The target is the putative regulatory protein B0H94_103155 from Salsuginibacillus, or possibly one domain of it: MNEKPINLGFGNMMPPGRIVSIVNSDSAPTKRLIQEARDRKMLIDVTNGRKTRSIILADSDHVILSAIQPETVAQRLHTTDEEE

The starting binder is an antibody Fv: VH: EVQLQESGPSLVKPSQTLSLTCSVTGDSVSSNGWSWIRKFPGNKLEYMGYINPFGKTYYHPSLKSRISITRDTSKNQYYLQLNSVTTEDTATYYCASTSFDVWGAGTTVTVSS VL: DIVLTQSPATLSVTPGDSVSLSCRASQSVRDDLHWYQQKSHESPRLLIKYADERLSGIPSRFSGSGSGTDFTLSINSVETEDFGMYFCQQVYDDPFTFGGGTKLEIK

Modelled complex:
Amino acid sequence: MNEKPINLGFGNMMPPGRIVSIVNSDSAPTKRLIQEARDRKMLIDVTNGRKTRSIILADSDHVILSAIQPETVAQRLHTTDEEE
Amino acid sequence: EVQLQESGPSLVKPSQTLSLTCSVTGDSVSSNGWSWIRKFPGNKLEYMGYINPFGKTYYHPSLKSRISITRDTSKNQYYLQLNSVTTEDTATYYCASTSFDVWGAGTTVTVSS
Amino acid sequence: DIVLTQSPATLSVTPGDSVSLSCRASQSVRDDLHWYQQKSHESPRLLIKYADERLSGIPSRFSGSGSGTDFTLSINSVETEDFGMYFCQQVYDDPFTFGGGTKLEIK
Repeated sequence: MNEKPINLGFGNMMPPGRIVSIVNSDSAPTKRLIQEARDRKMLIDVTNGRKTRSIILADSDHVILSAIQPETVAQRLHTTDEEE
Repeated sequence: EVQLQESGPSLVKPSQTLSLTCSVTGDSVSSNGWSWIRKFPGNKLEYMGYINPFGKTYYHPSLKSRISITRDTSKNQYYLQLNSVTTEDTATYYCASTSFDVWGAGTTVTVSS
Repeated sequence: DIVLTQSPATLSVTPGDSVSLSCRASQSVRDDLHWYQQKSHESPRLLIKYADERLSGIPSRFSGSGSGTDFTLSINSVETEDFGMYFCQQVYDDPFTFGGGTKLEIK
């Protein structure tokens, strides 16, 4: 049985087991979170120039910016878990 | 602070390949998406394409047969290659972040015999 | 491709005037529209992202409004350094496209 990668938008695939949390981009401290990750060279922007909808925290301490809604990312994680 | 700087030839002959380099400082080329934009004489801007943090590319459909965008993470640079140029490719070429908040100064390329 | 139509093509104003620049999209782009200023011999400068989000360091006399197909850049009390070209750009769908620009010039 293998873990199906999830699409973070535009075919950018991520193993779901590497995701620690999904943060809504509307929260007030998100600018600081993003800037701190950029300053540490730990920011990965896969929005392809579209508006950030989700901020994904990976187990490597990377911060990933996605244009996919947080509930959509969560649904894709749930579908993968059901294949076990 | 992120900075972008274009480099390459200012003159290219028709039918040749235009090759430009964008040097990135203050960020990793592999942690962001990077774009090429050009401005024609007459103030028309054209988005040419991008390369994302995973190396996946998108190209403007009108350029898709001639364009290549690549990167070199060890040099912290990304590149534009435009094949089979004509005088209609004469423009100022800009590199920019995919969020468009950071731009290079631009480099003017003339395609002429 | 999504076409952005900017009007007017040229605005001639006196410093201190307030102006509005229009950008109209051929289909809805939601709020995924950026505004740029470009002065002679400079690269474009992003002023407003996502219709109404002014970037840090941009004077408060610049503001953006609109959604869907009709967008406005407003400059309250134009200053002499504001003269130049203004472009809108949609980032809703590929390929991203720019408007034809509005030239803001001294009367």

The site on the target includes strand residues N12, L43, I44 and D45, a loop containing F10 and G11, and another running from V46 to K51. Binder residues are marked heavy or light, and numbering is sequential along each chain. All structures and binding changes here are computed predictions, not measurements. Each step modifies the parent, the best design so far.

True or false: heavy Y58D, light Y92H and light F96Y together strengthen binding?

Result: True, predicted binding improves, and all three carry forward. The starting antibody has no reliable placement on the target, but this variant does. In CDR-L3, light Y96 packs against target R50 and hydrogen-bonds to it and to the target N48 backbone, using a hydroxyl that phenylalanine lacks. The light H92 backbone also bonds to target R50, while heavy D58 only grazes target N48.

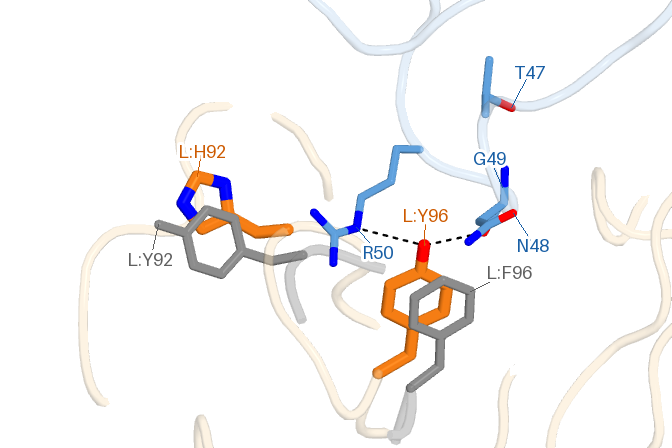
Light F96Y and Y92H beside target T47 to R50, with old side chains gray, new ones orange and target residues blue. Here and below, any dashes link polar atoms that lie close in one sampled model; only those that persist from model to model count as bonds in the text.

How do heavy S31W and T98S change binding?

Result: They erode predicted binding, so the parent stays. Heavy S31 in CDR-H1 brushes target L43, and heavy T98 in CDR-H3 rests against target N48. With the first enlarged and the second trimmed, the complex cannot be placed reliably, and the contacts do not reveal why.

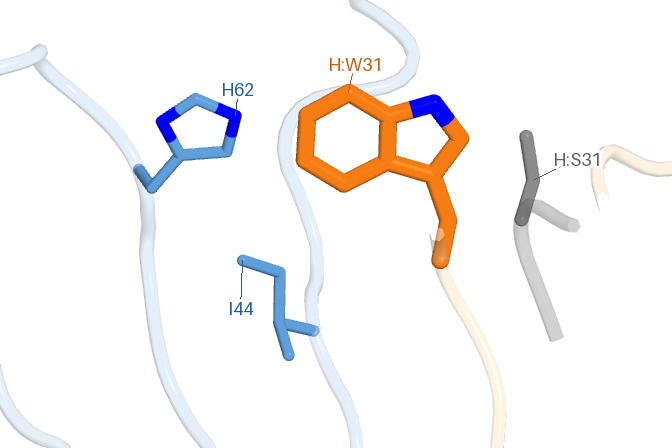
Heavy S31W with target I44 and H62.

Do heavy N32Q, N52G and K56G leave binding better or worse?

Result: Better, by prediction, and this becomes the parent. In CDR-H2, the glycines give up heavy N52's hydrogen bond to target N12 and heavy K56's contacts with target F10 and G11. Heavy Q32 merely skims target D45. But heavy Y50 now bonds to target N12, heavy P53 packs against target V46, and heavy S31 pairs backbones with target D45. Removing side chains may let the loop settle closer.

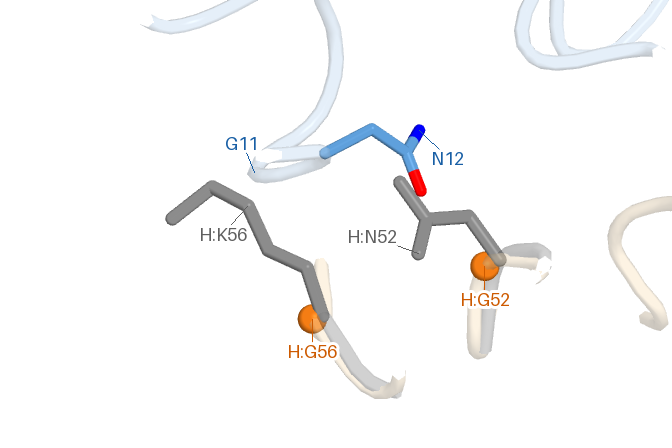
Heavy K56G and N52G near target G11 and N12, with the old binder laid onto the new pose.

True or false: heavy Q32R, D58M and T98Y strengthen binding?

Result: False; predicted binding gets much weaker, and we keep the parent. There, heavy Q32 and D58 make only glancing contacts, while heavy T98 hydrogen-bonds to the backbone of target N48 and G49. A tyrosine could crowd that close approach, but the variant has no dependable pose to check.

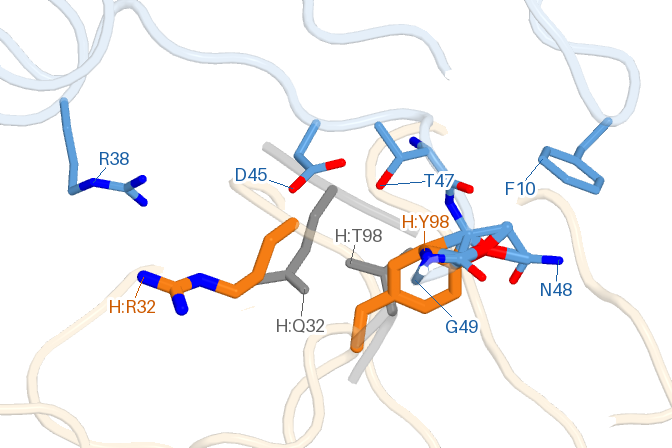
Heavy T98Y and Q32R with target F10, R38, D45 and T47 to G49.

What do heavy F54N, heavy T98S and light Y96H do to binding?

Result: They weaken it in the model, and are dropped. The antibody docks differently. Heavy F54 lies against target N12, I44 and V46, whereas heavy N54 bonds to target N48 instead. Heavy S98 and light H96 keep only faint contacts with target G49 and R50, respectively. New polar bonds apparently fail to replace the lost packing and backbone bonds.

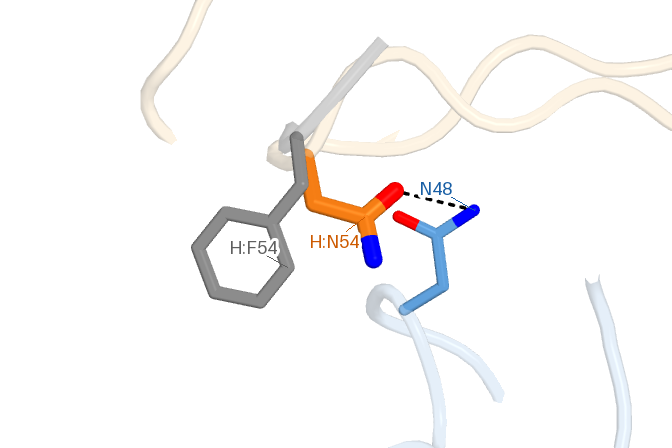
Heavy F54N near target N48, with the old binder laid onto the new pose.

Is binding better or worse with heavy G52E, F54Y and S99H?

Result: Far worse, as modelled, so the parent stands. Heavy G52 sits beside target N12, heavy F54 covers target I44 and V46, and heavy S99 grazes target D45 and G49. Every replacement adds bulk, and one adds charge, which may explain why no credible pose remains.

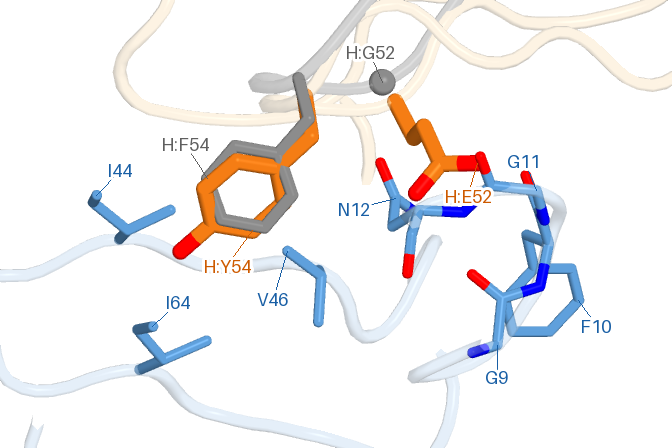
Heavy F54Y and G52E near target N12, I44 and V46, with the variant laid onto the parent's pose.

True or false: heavy G52N, heavy P53V and light H92Y strengthen binding?

Result: False; expected binding falls sharply, the placement becomes uncertain, and none is kept. Two substitutions restore starting residues, near target N12 and R50. The other removes heavy P53, which packs against target I44 and V46. Valine is also hydrophobic, but cannot constrain a loop as proline does, which may contribute.

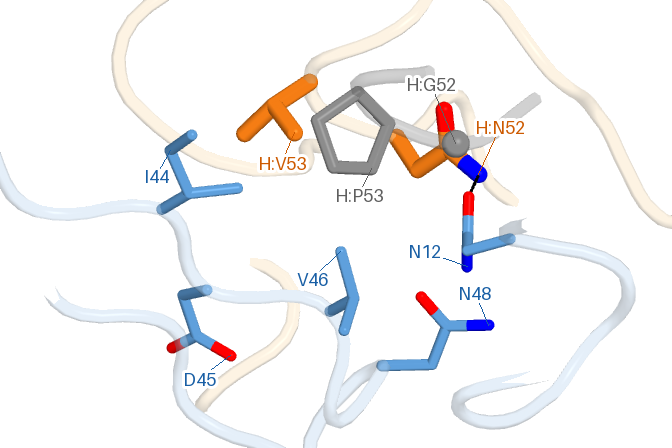
Heavy P53V and G52N with target N12, I44 to V46 and N48.

How does binding respond to light Y50F and Y96L?

Result: It is predicted to weaken, leaving the parent in place. Light F50 in CDR-L2 still packs against target R50 and K51, and light L96 against target R50. However, both hydroxyls are gone, along with the hydrogen bonds these positions make along target N48 to K51. We cannot tell which loss matters more.

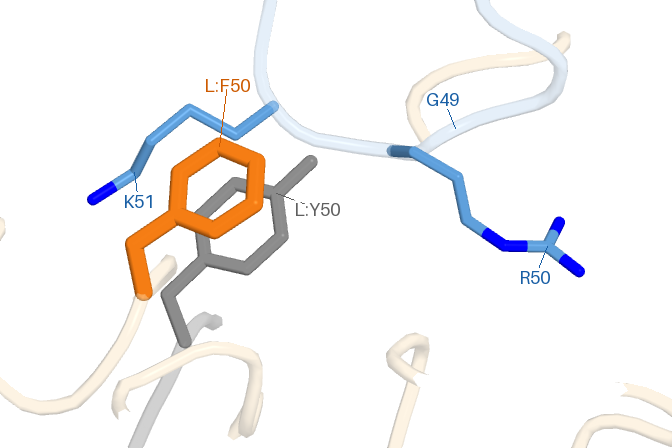
Light Y50F with target G49, R50 and K51.

Do heavy S30R, heavy S99P and light Y50K help or hurt?

Result: They hurt predicted binding badly, and are discarded. The two serines barely reach the target, but light Y50 lies against target R50 and K51. Lysine there would replace a ring with a positive charge beside two others. Repulsion is plausible, though without a trustworthy pose it remains a guess.

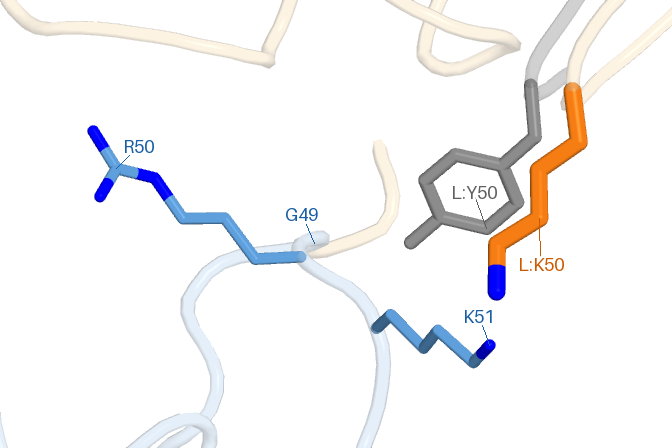
Light Y50K with target G49, R50 and K51.

True or false: heavy P53R, heavy F100Y and light D94E strengthen binding?

Result: False; computed binding drops steeply, no convincing pose emerges, and the parent stays. Heavy F100 has no steady contact, and glutamate retains the charge that pairs light D94 with target R50. The likeliest suspect is arginine replacing compact heavy P53 against hydrophobic target I44 and V46, although it is not tested alone.

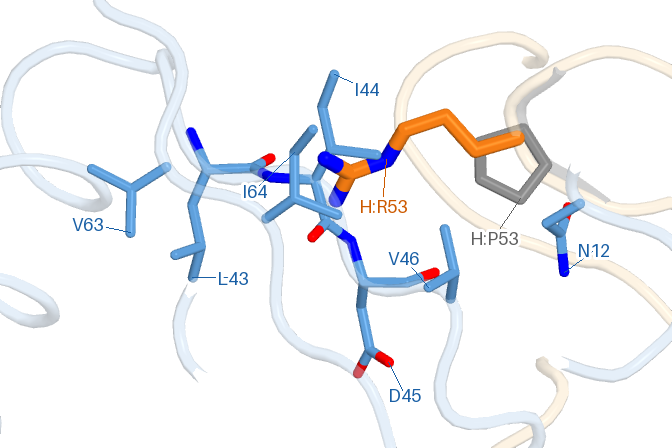
Heavy P53R near target N12, L43 to V46 and I64, with the variant laid onto the parent's pose.

What happens to binding with light D31N, Y50L and D94G?

Result: The predicted interaction weakens, so we set them aside. Light D31 and D94 lose their salt bridges to target K51 and R50, respectively. Light L50 keeps only the packing against target K51, and heavy T98 loses a bond to target G49. New contacts from heavy F100 and light H34 to target G49 seem insufficient to compensate.

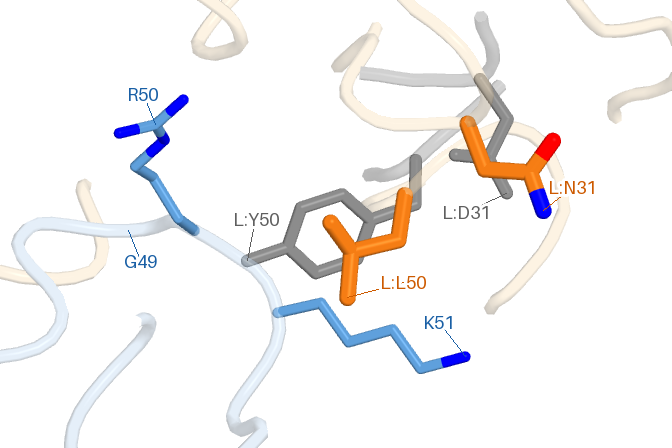
Light Y50L and D31N with target G49, R50 and K51.

Is the antibody better or worse off with heavy S30T and T98S?

Result: Better in predicted binding, and both are adopted. Heavy T30 grazes target I44 just as serine does. Heavy S98 loses threonine's side-chain bonds, but packs against target N48 and keeps the backbone pairing with target G49. These contacts do not explain the gain. Notice that heavy T98S also appears in two losing combinations, so its company matters.

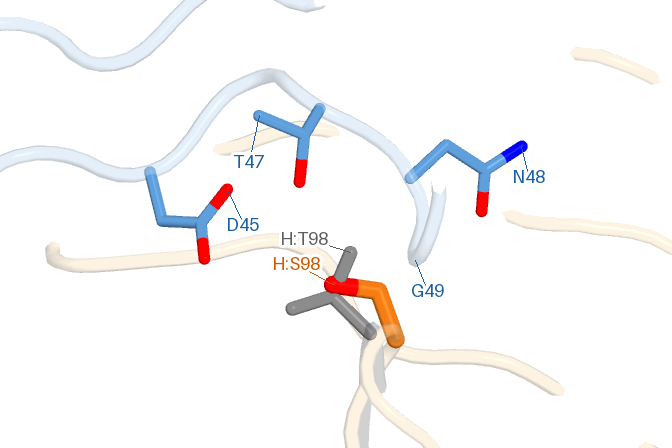
Heavy T98S with target D45 and T47 to G49.

True or false: light D94S strengthens binding?

Result: True, modelled binding improves, giving a new parent. The salt bridge to target R50 disappears, and serine makes no steady contact. Elsewhere, heavy P53 gains packing against target D45, while heavy F54 reaches target I64 and bonds through its backbone to target N12. Some hydrogen bonds to target N48, G49 and R50 are lost. Perhaps releasing the salt bridge lets CDR-H2 seat better.

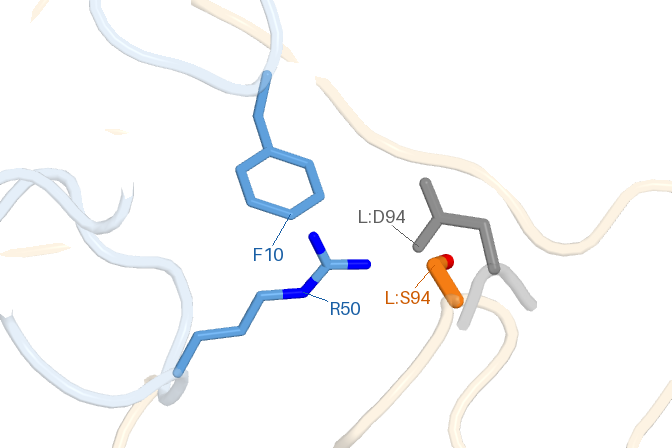
Light D94S with target F10 and R50.

How does heavy G56T change binding?

Result: It greatly erodes predicted binding, so glycine stays. The heavy G56 backbone hydrogen-bonds to target N12; threonine instead bonds to the target F10 backbone and packs against target G11. Heavy Y50 loses its hold on target F10 and N12, and heavy P53 on target D45. A side chain here seems to displace its neighbours.

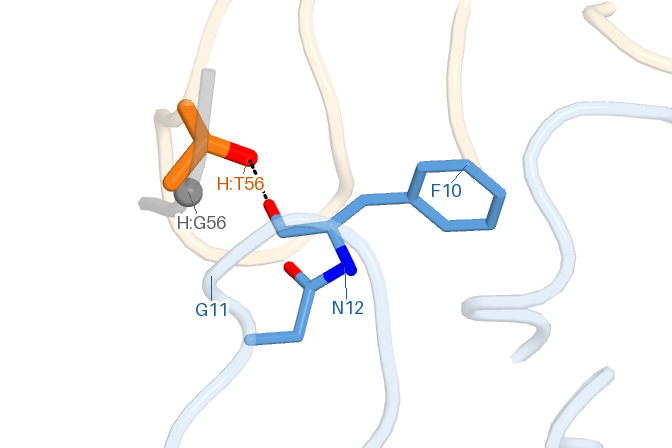
Heavy G56T with target F10, G11 and N12.

Do heavy V29I, heavy S31W and light Y50W leave binding better or worse?

Result: Better, the model predicts, and all three are retained. Heavy W31 keeps the backbone pairing with target D45 and spreads its ring over target R38, L43 and D45. Light W50 gives up a bond to target G49 but packs against both target R50 and K51, whose long side chains suit a broad aromatic face. Heavy Y47 and D58 gain bonds to target N48, while heavy position 29 still makes no steady contact. Heavy S31W, part of a loss in step 2, thus fits this setting, though no substitution earns sole credit.

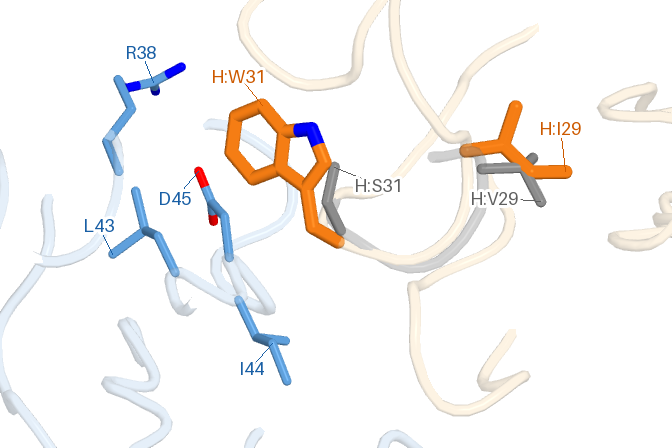
Heavy S31W and V29I with target R38 and L43 to D45.

True or false: heavy G56L strengthens binding?

Result: False; predicted binding gets weaker, and the parent stays. Leucine packs against target G11 and N12 but loses glycine's backbone bond. As with threonine, heavy Y50 releases target N12 and heavy P53 releases target D45. The larger leucine costs less, so glycine's backbone freedom may matter alongside its size.

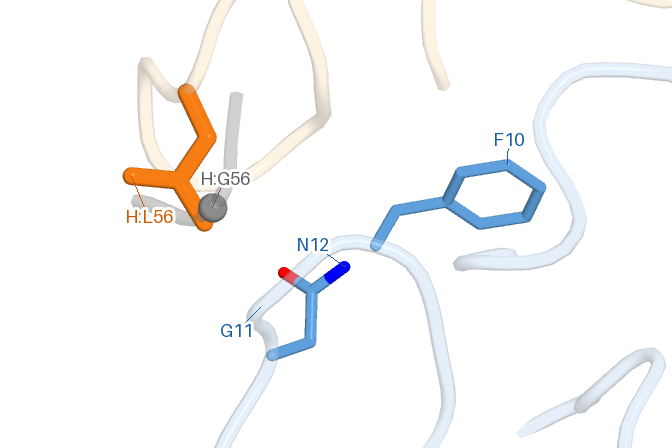
Heavy G56L with target F10, G11 and N12.

The best design comes from step 15, with a confidently modelled interface and far better predicted binding than the start: VH: EVQLQESGPSLVKPSQTLSLTCSVTGDSITWQGWSWIRKFPGNKLEYMGYIGPFGGTDYHPSLKSRISITRDTSKNQYYLQLNSVTTEDTATYYCASSSFDVWGAGTTVTVSS VL: DIVLTQSPATLSVTPGDSVSLSCRASQSVRDDLHWYQQKSHESPRLLIKWADERLSGIPSRFSGSGSGTDFTLSINSVETEDFGMYFCQQVHDSPYTFGGGTKLEIK

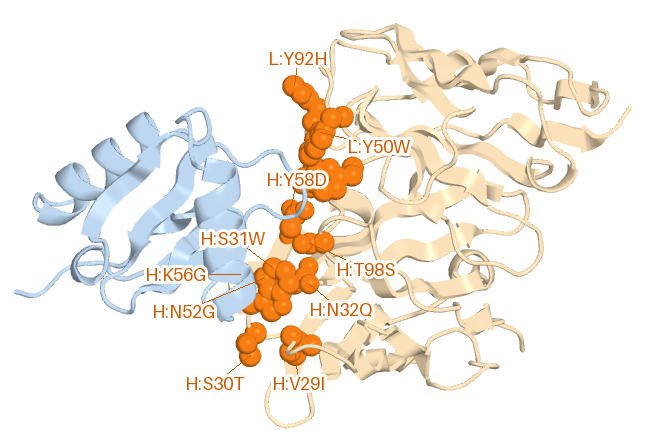
The final complex, with the target pale blue, the binder pale orange and side chains that differ from the start as orange spheres.

So what does this target want? The predictions favor a compact CDR-H2. Heavy P53 and F54 cover target I44 and V46, heavy Y50 bonds to target N12, and heavy T57 pairs backbones with target F10. They favor glycine at heavy 56, where both replacements tested alone do worse, and less certainly at heavy 52. Heavy W31 adds broad packing around target L43.

Around target N48, the predictions favor hydrogen-bonding partners, namely heavy Y47, heavy D58 and light Y96, with a small residue at heavy 98. Target R50 and K51 suit aromatic packing from light W50 and Y96, and light D31 pairs with target K51. Yet serine beats a salt-bridging aspartate at light 94, so a charge pair is no guarantee.

The predictions argue against crowding CDR-H2 or CDR-H3, replacing heavy P53 or F54, and putting a positive charge at light 50, though these cautions rest mostly on combined substitutions.